The starting design was a 90-residue minibinder directed at a tetratricopeptide TPR_1 repeat-containing protein from Methanobacterium.

Target sequence: MSKLSGEWNNEGIEFYENGQYPEALKCYEKALELDKNFVQALNNKGNVLRVLGRYDESLESFDTAILKEPKNAELWVNKGAVYYEMDDYNQAIECYDEALKIEPKNTNALSNKGAALANSGDLDSGMECFNEALKIDPLDVNAHINRDKLKDFMDNTT

Starting design: MRVQADSKERILYIAFTEEEEEKYGKLIIEKAEELRKKHNINEVGIWNPSDGKSPYSSEKSKGKFFQNNNDPALKGVISALIEEYEELKK

Co-folded model of the target and the binder:
């Protein structure tokens, strides 16, 4: 039975990659019926629930995964993305800061934190985060996109 | 070469250096379009850092800044593109 939980998770990933999100969710739930401690399936479930707009369920899935792997920065980044989509920028930043405690050079966490700061009105701190991400990885696409958007915004709101 | 994705908007972003774009860009873009159709991906955005321009349309992000993700579902597509790129370098 535990060998089958990985197969369900892999089938869910295939559905997710094809944009079949309800089907992906069912597969991840089957994987978790067979192994409730399957952190990768909890993470995948959290992501598909976020895409489906089921934010409270998404947060619960990420919280369960974090309980099992508290030093997994990716889980914190993904949880922060849920709060970000809910416009709860304070909670999003707290999640990204937890990820940065674990992985100080996590450019996804830096760029996402920068976006949350900028949307909450702290434009200077947001720009600083984007610049720091680009210092670590000069080819980071999201950091460039976000910094360019913030720069354009600041130039047009003189 | 960097490849990133947004699973919610179903967009792929491919970042090339100018040299990479000249040498491999057409073949990688052709592979990306194949994967876009296969996986029901909406858009492939191409970006060259030496251009100083974002591949991102300013109209698509009205009112909220873009947030990247590390969605595992699109990792297979990203890996396929990176594998194609590595084969072309040989």
């Amino acid at each position: 039975m535990s060998k089958l939980s990985g197969e369900w998770n892999n089938e869910g990933i295939e559905f997710y990659e094809n944009g079949q999100y309800p089907e992906a969710l069912k597969c991840y739930e089957k994987a978790l019926e067979l192994d409730k401690n399957f952190v990768q399936a909890l993470n995948n479930k959290g992501n598909v629930l976020r895409v489906l707009g089921r934010y409270d369920e998404s947060l619960e899935s990420f919280d369960t995964a974090i309980l099992k792997e508290p030093k997994n920065a990716e889980l914190w980044v993904n949880k922060g993305a849920v709060y970000y989509e809910m416009d709860d920028y304070n909670q999003a930043i707290e999640c990204y800061d937890e990820a940065l405690k674990i992985e100080p050079k996590n450019t996804n966490a830096l760029s996402n934190k920068g976006a949350a700061l900028a949307n909450s009105g702290d434009l200077d701190s947001g720009m600083e985060c984007f610049n720091e991400a680009l210092k670590i990885d000069p080819l980071d696409v999201n950091a460039h996109i976000n910094r360019d958007k913030l720069k354009d915004f600041m130039d047009n709101t003189t | 070469m960097r490849v990133q994705a947004d699973s919610k908007e179903r967009i792929l972003y491919i970042a090339f250096t100018e040299e990479e774009e000249e040498k491999y860009g057409k073949l990688i873009i052709e592979k990306a379009e194949e994967l876009r159709k296969k996986h029901n991906i909406n858009e492939v955005g191409i970006w060259n850092p030496s251009d100083g321009k974002s591949p991102y349309s300013s109209e698509k992000s009205k009112g909220k800044f873009f947030q990247n993700n590390n969605d595992p579902a699109l990792k297979g597509v990203i890996s396929a593109l990176i594998e194609e790129y590595e084969e072309l370098k040989k």

The binder lay against the target's helices mainly through a long loop. Within it, Pro55 and Tyr56 packed on target Ile145, while Phe65 rested among target Ala115, Ala118, Asn119, Lys149 and Leu150. The binder's strands covered target Leu139 and Val141, and its second helix met target Tyr16 and Glu17.

All structures and effects described here came from a prediction model, and no binding was measured. Each candidate was built on and compared with the reference, the best design up to that point. Edited residues belong to the binder and their contact partners to the target.

## Candidate 1

K60H replaced a loop lysine that had no persistent target contact. Predicted affinity was higher, and this candidate became the reference. His60 only grazed Lys149, but the backbone of binder Lys62 and Gly63 now hydrogen-bonded to that target residue, suggesting a better-seated loop.

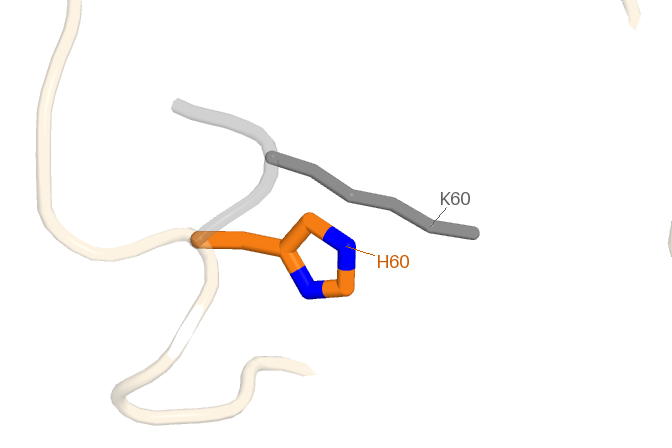
The K60H site, with no target residue near enough to draw; close-ups show old side chains in gray, new ones in orange and target residues in blue. In every panel, a dashed line is a polar contact in that particular model; the text follows the consensus of the predictions, so the two can differ.

## Candidate 2

W47F changed a strand residue lying on Val141 and His144, and F66I a loop residue that packed on Asn142 and bonded through its backbone to Asn146. The modelled interface improved, and both edits were kept. These contacts survived, and Ile66 also reached Ile145. The added packing may have helped, although neither edit was tested alone.

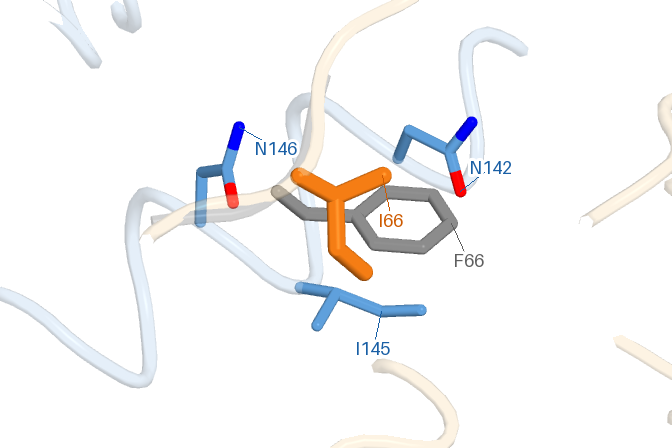
F66I with target Asn142, Ile145 and Asn146.

## Candidate 3

I66K put a charged side chain where isoleucine had touched Asn142, Ile145 and Asn146. The result was a better predicted binder and the next reference. Lysine kept the same contacts, plausibly through its backbone and aliphatic stem, and binder Lys64 gained packing on target Tyr89. The contacts at position 66 did not explain the gain.

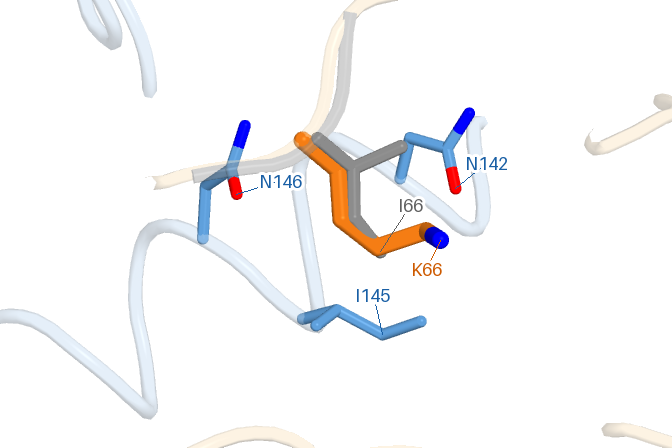
I66K with target Asn142, Ile145 and Asn146.

## Candidate 4

P55Y replaced the loop proline packed against Val141, His144 and Ile145. The edit was predicted to destabilize the complex severely and was dropped. Tyr55 found no lasting target contact. Proline's compact, rigid ring probably both fitted this patch and shaped the loop.

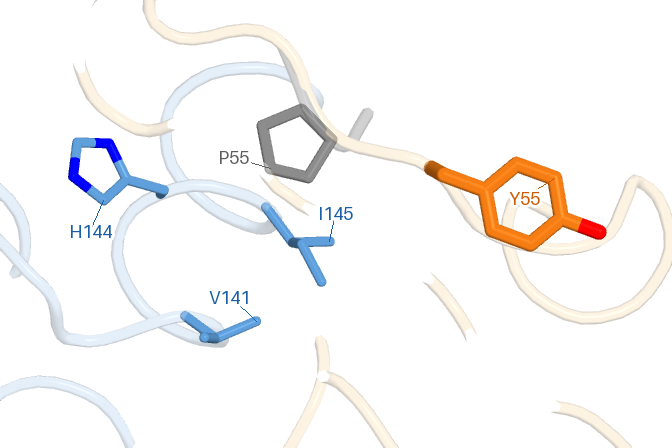
P55Y with target Val141, His144 and Ile145.

## Candidate 5

K38M altered a first-helix residue that brushed Asn18. Alongside it, Y56F removed the hydroxyl from a tyrosine that packed on Ile145, Asp148, Lys149 and Asp152 and hydrogen-bonded to Asp152. Predicted affinity was much lower, and neither edit was retained. Met38 still brushed Asn18, whereas Phe56 disengaged from the target. The missing hydroxyl was the likelier cause, though the pairing left this unproven.

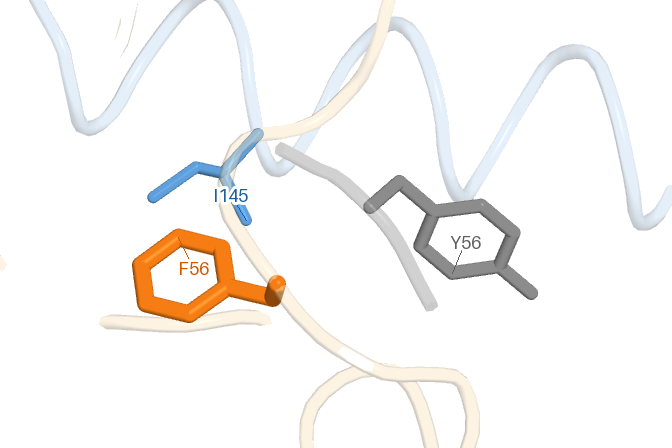
Y56F with target Ile145, the old binder overlaid on the new pose.

## Candidate 6

N70F replaced a loop asparagine that packed on Glu74 and hydrogen-bonded to Asn108 and, through its backbone, Asn78. The modelled interface was essentially unchanged, so the reference stood. Phe70 packed on Glu74, Val77, Asn106 and Asn108 and added a backbone bond to Asn47, perhaps just compensating for the lost bond to Asn108.

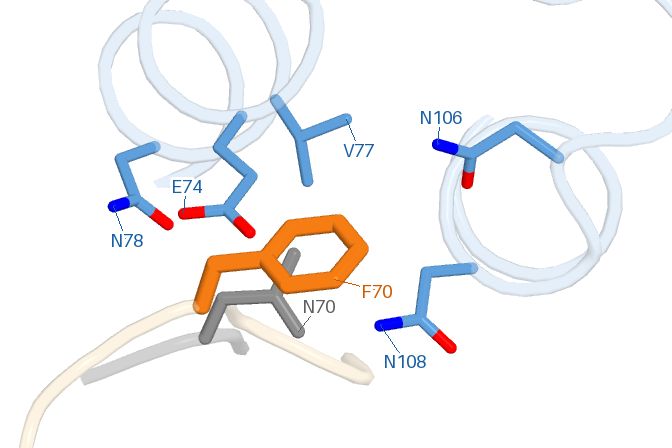
N70F with target Glu74, Val77, Asn78, Asn106 and Asn108.

## Candidate 7

K66T shortened the side chain lying on Asn142 and Ile145. Q67L replaced its loop neighbour, which packed on Tyr84 and Asn112 and hydrogen-bonded to Tyr96 and the Asn112 backbone. This poorer predicted binder was set aside. Thr66 kept only its backbone bond to Asn146, while Leu67 packed on Ala81, Tyr84 and Asn112 without hydrogen bonds. Either loss could have been responsible.

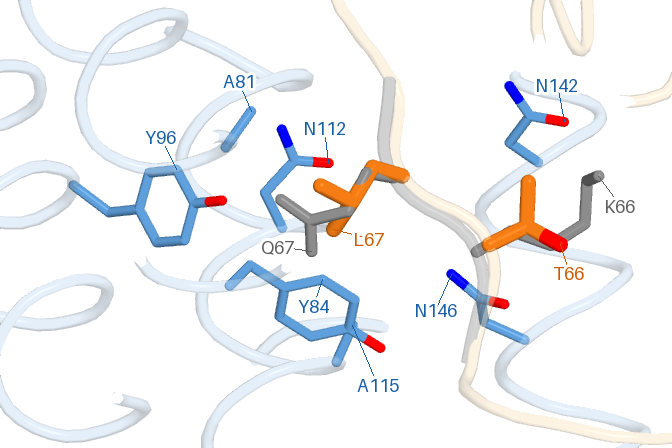
Q67L and K66T with target Ala81, Tyr84, Tyr96, Asn112, Ala115, Asn142 and Asn146.

## Candidate 8

Y56E substituted an acid for the tyrosine spanning Ile145, Asp148, Lys149 and Asp152. The modelled interface deteriorated sharply, and the edit was rejected. Glu56 held no stable contact. It lacked the ring for packing and was probably repelled by the target's aspartates.

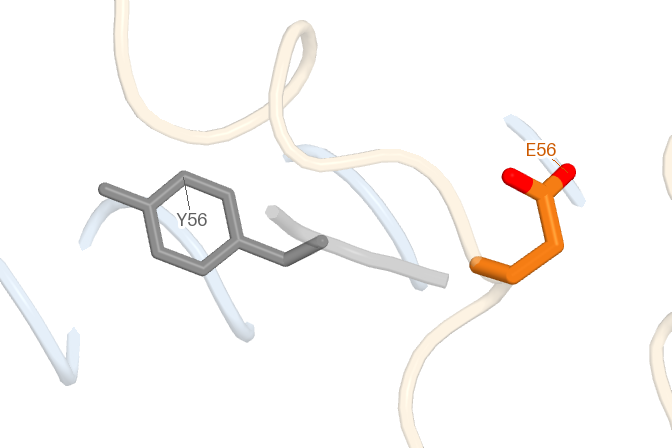
Y56E, the old binder overlaid on the new pose, with no target residue near enough to draw.

## Candidate 9

H60Y enlarged a histidine that, in the reference, packed on Ile145 and made a backbone hydrogen bond to Lys149. Predicted affinity was lower, so histidine stayed. Like the original lysine, Tyr60 made no consistent contact, suggesting that the smaller ring fitted this loop better.

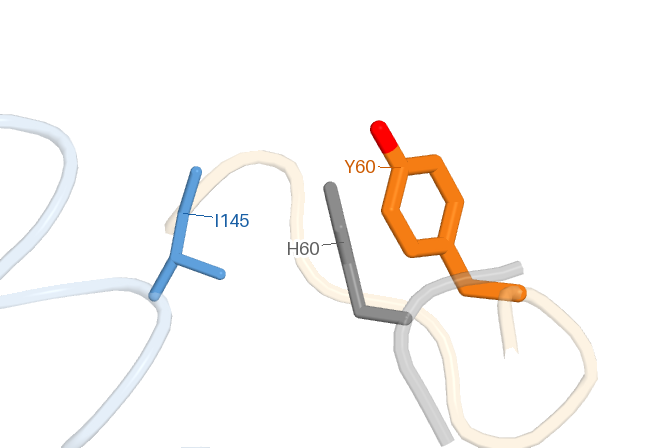
H60Y with target Ile145.

## Candidate 10

A73E introduced a charge in the second helix, where alanine packed on Tyr16. Predicted affinity hardly moved, and the edit was not adopted. Glu73 hydrogen-bonded to Tyr21 instead, while binder Arg10 lost its bond to that same target tyrosine, possibly an even exchange.

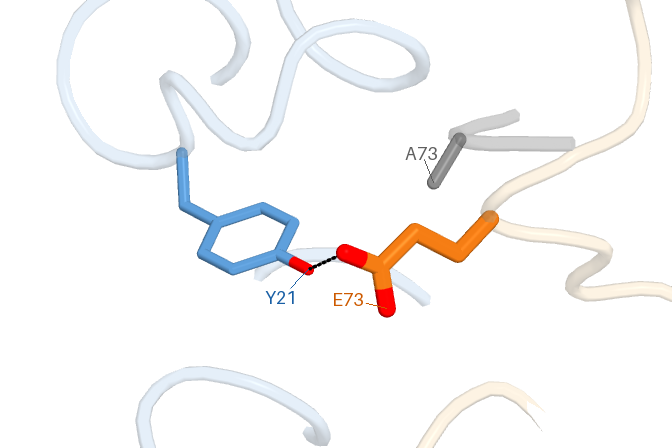
A73E with target Tyr21, the old binder overlaid on the new pose.

## Candidate 11

Q67L again replaced the glutamine bonded to Tyr96 and Asn112. It came with D71Y, at a loop aspartate that packed on Tyr16 and Asn47 and formed a salt bridge with Arg50. The pair was predicted to destabilize the complex and was discarded. Leu67 touched only Ala115, and Tyr71 packed on and hydrogen-bonded to Arg50 without the charge pairing. Both Leu67 candidates had lost the glutamine's hydrogen bonds, a plausible common cause that neither isolated.

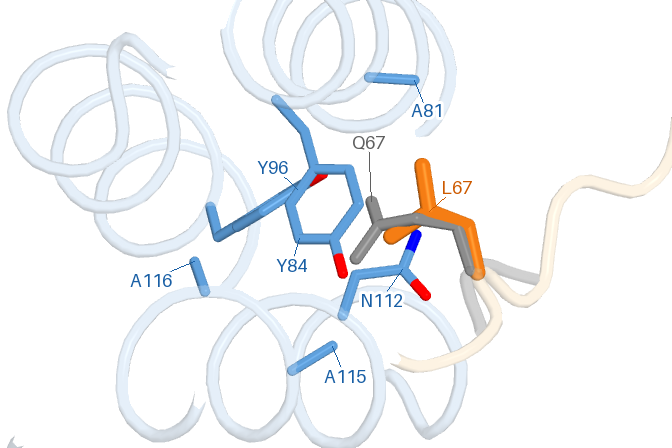
Q67L with target Ala81, Tyr84, Tyr96, Asn112, Ala115 and Ala116.

## Candidate 12

Y56W placed a larger ring at the tyrosine that lay on Ile145, Asp148 and Lys149 and bonded to Asp152. The candidate was a poorer predicted binder, leaving the reference in place. Trp56 did not settle on the target, so aromatic character alone appeared insufficient.

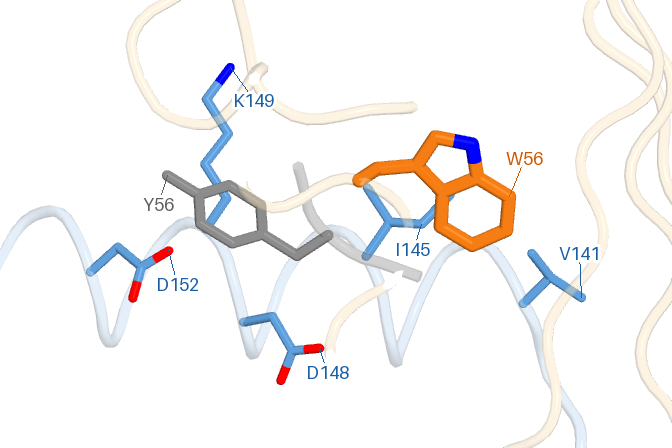
Y56W with target Val141, Ile145, Asp148, Lys149 and Asp152.

## Candidate 13

N68Q lengthened a loop asparagine that packed on Asn108 and Asn142 and hydrogen-bonded to Asp140, Asn142 and, through its backbone, Asn112. N70F again replaced the asparagine contacting Glu74, Asn78 and Asn108. Together they were predicted to stabilize the complex, and both entered the reference. Gln68 kept its contacts except that with Asp140, and Phe70 packed on Glu74, Val77 and Asn108. Because N70F alone had been neutral, the gain probably came from N68Q or the combination, though the contacts did not show how.

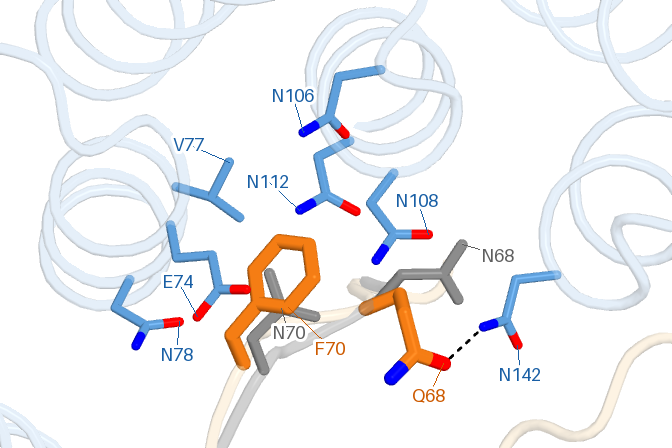
N70F and N68Q with target Glu74, Val77, Asn78, Asn106, Asn108, Asn112 and Asn142.

## Candidate 14

F47I exchanged the strand phenylalanine resting on His144 for a branched aliphatic residue. Predicted affinity was far lower, and phenylalanine was retained. Ile47 touched His144 and Ile145, but binder Arg2 and Gln4 lost their polar contacts with target Asp140. An aromatic ring here may have helped position the strands.

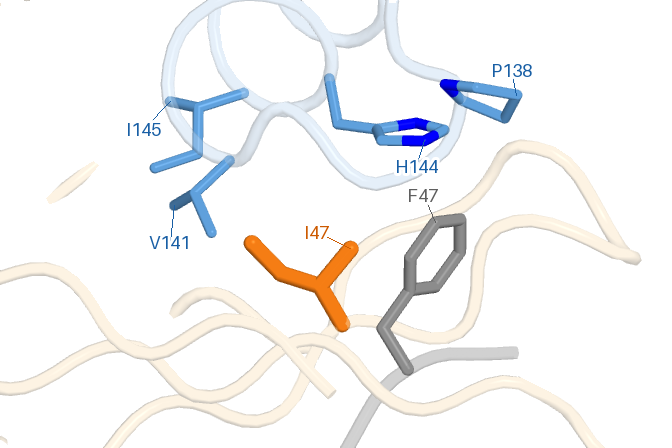
F47I with target Pro138, Val141, His144 and Ile145.

## Candidate 15

R2N replaced a first-strand arginine that formed salt bridges with Asp137 and Asp140, hydrogen-bonded to Asn108 and packed on Leu139. The candidate was a comparable predicted binder and was not taken forward. Asn2 hydrogen-bonded to Asp137 and stayed on Leu139, implying that the salt bridges contributed little overall.

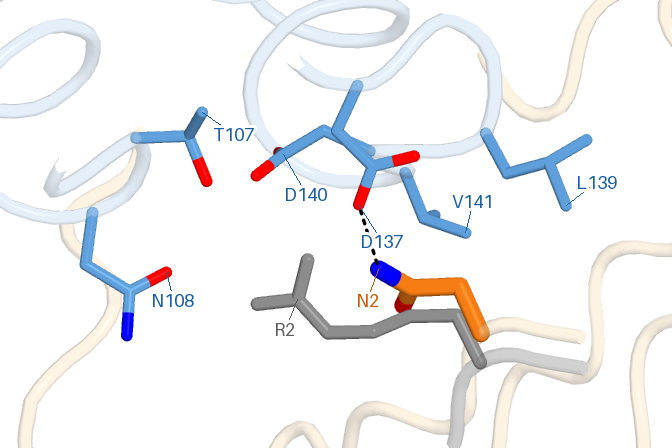
R2N with target Thr107, Asn108, Asp137, Leu139, Asp140 and Val141.

## Candidate 16

A73V enlarged the helical alanine, by then only skimming Tyr16 and Glu17. The modelled interface improved, making this the reference. Val73 packed on Glu17, which also gained a hydrogen bond from binder His39. A modest nonpolar addition seemed to close a gap, whereas glutamate had brought no benefit.

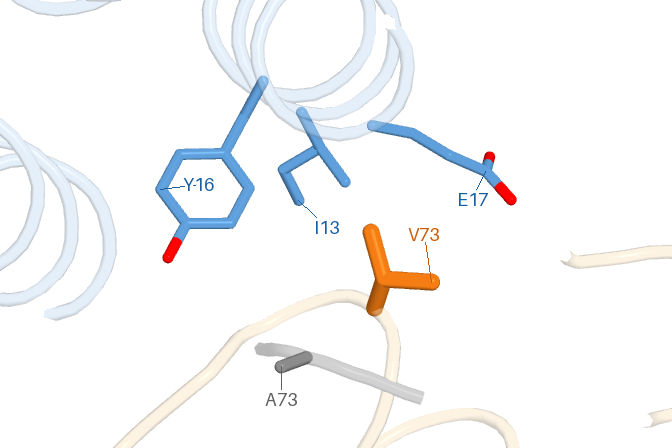
A73V with target Ile13, Tyr16 and Glu17.

## Candidate 17

P72I replaced the proline at the start of the second helix, which packed on Ile13 and Tyr16. The edit was predicted to destabilize the complex strongly and was dropped. Ile72 kept Ile13 but traded Tyr16 for Asn44, and binder His60 lost its target contacts farther along the interface. Proline may have fixed the junction between loop and helix.

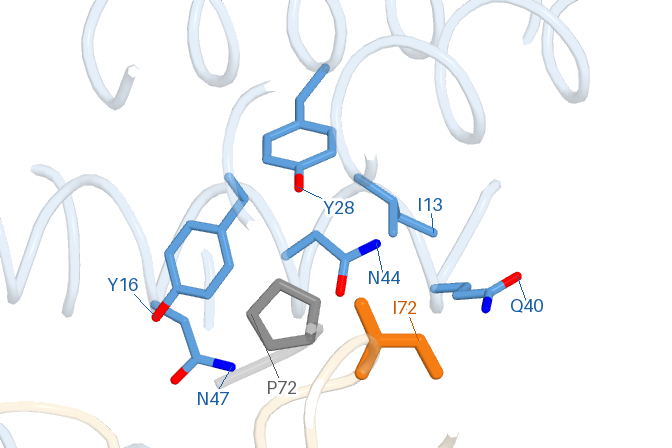
P72I with target Ile13, Tyr16, Tyr28, Gln40, Asn44 and Asn47.

## Candidate 18

Y56I put an aliphatic side chain in place of the tyrosine contacting Ile145, Asp148, Lys149 and Asp152. This was a far poorer predicted binder, and tyrosine remained. The model could not place the binder reliably, so no new contacts could be assigned. Together with the other replacements, this suggested a need for both tyrosine's shape and its hydroxyl.

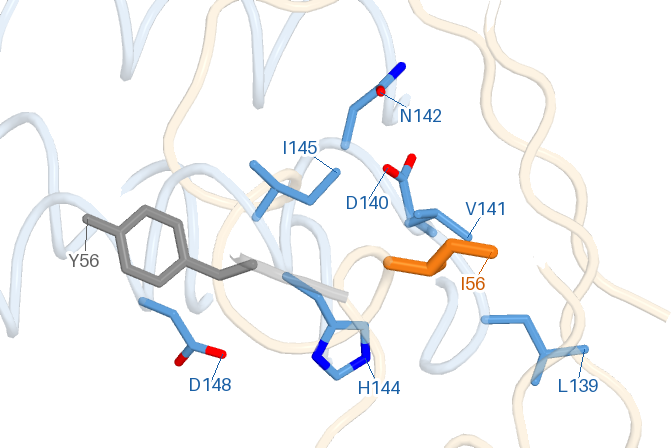
Y56I overlaid on the earlier design's pose, with target Leu139, Asp140, Val141, Asn142, His144, Ile145 and Asp148.

## Final design and target preferences

Candidate 16 was the best overall, carrying W47F, K60H, F66K, N68Q, N70F and A73V. Its interface was modelled with confidence, and its predicted affinity was far higher than that of the starting design.

Final design: MRVQADSKERILYIAFTEEEEEKYGKLIIEKAEELRKKHNINEVGIFNPSDGKSPYSSEHSKGKFKQQNFDPVLKGVISALIEEYEELKK

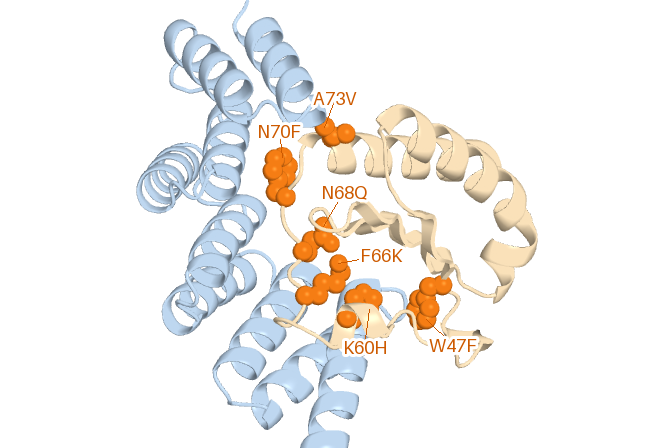
The final complex, with the target in pale blue, the binder in pale orange and side chains differing from the start as orange spheres.

The predictions favored close-fitting rings along the target surface from Val141 to Asp152: binder Phe47 on His144, Pro55 on Val141 and Ile145, His60 on Ile145, and Tyr56 with its hydrogen bond to Asp152. Binder Phe65 also packed extensively nearby, though it was never varied.

In the asparagine-rich middle of the target, they favored long polar side chains, namely binder Lys66, Gln67 and Gln68, although the glutamines were only assessed in paired edits. At target Ile13, Tyr16 and Glu17, they favored the binder's compact, nonpolar Pro72 and Val73. Binder positions 2 and 70 were more tolerant.

The changes to avoid, on these predictions, were replacing binder Tyr56 or either tested proline, removing the aromatic ring at position 47, enlarging His60 to tyrosine and, less certainly, giving up the hydrogen bonds of Gln67 for hydrophobic packing.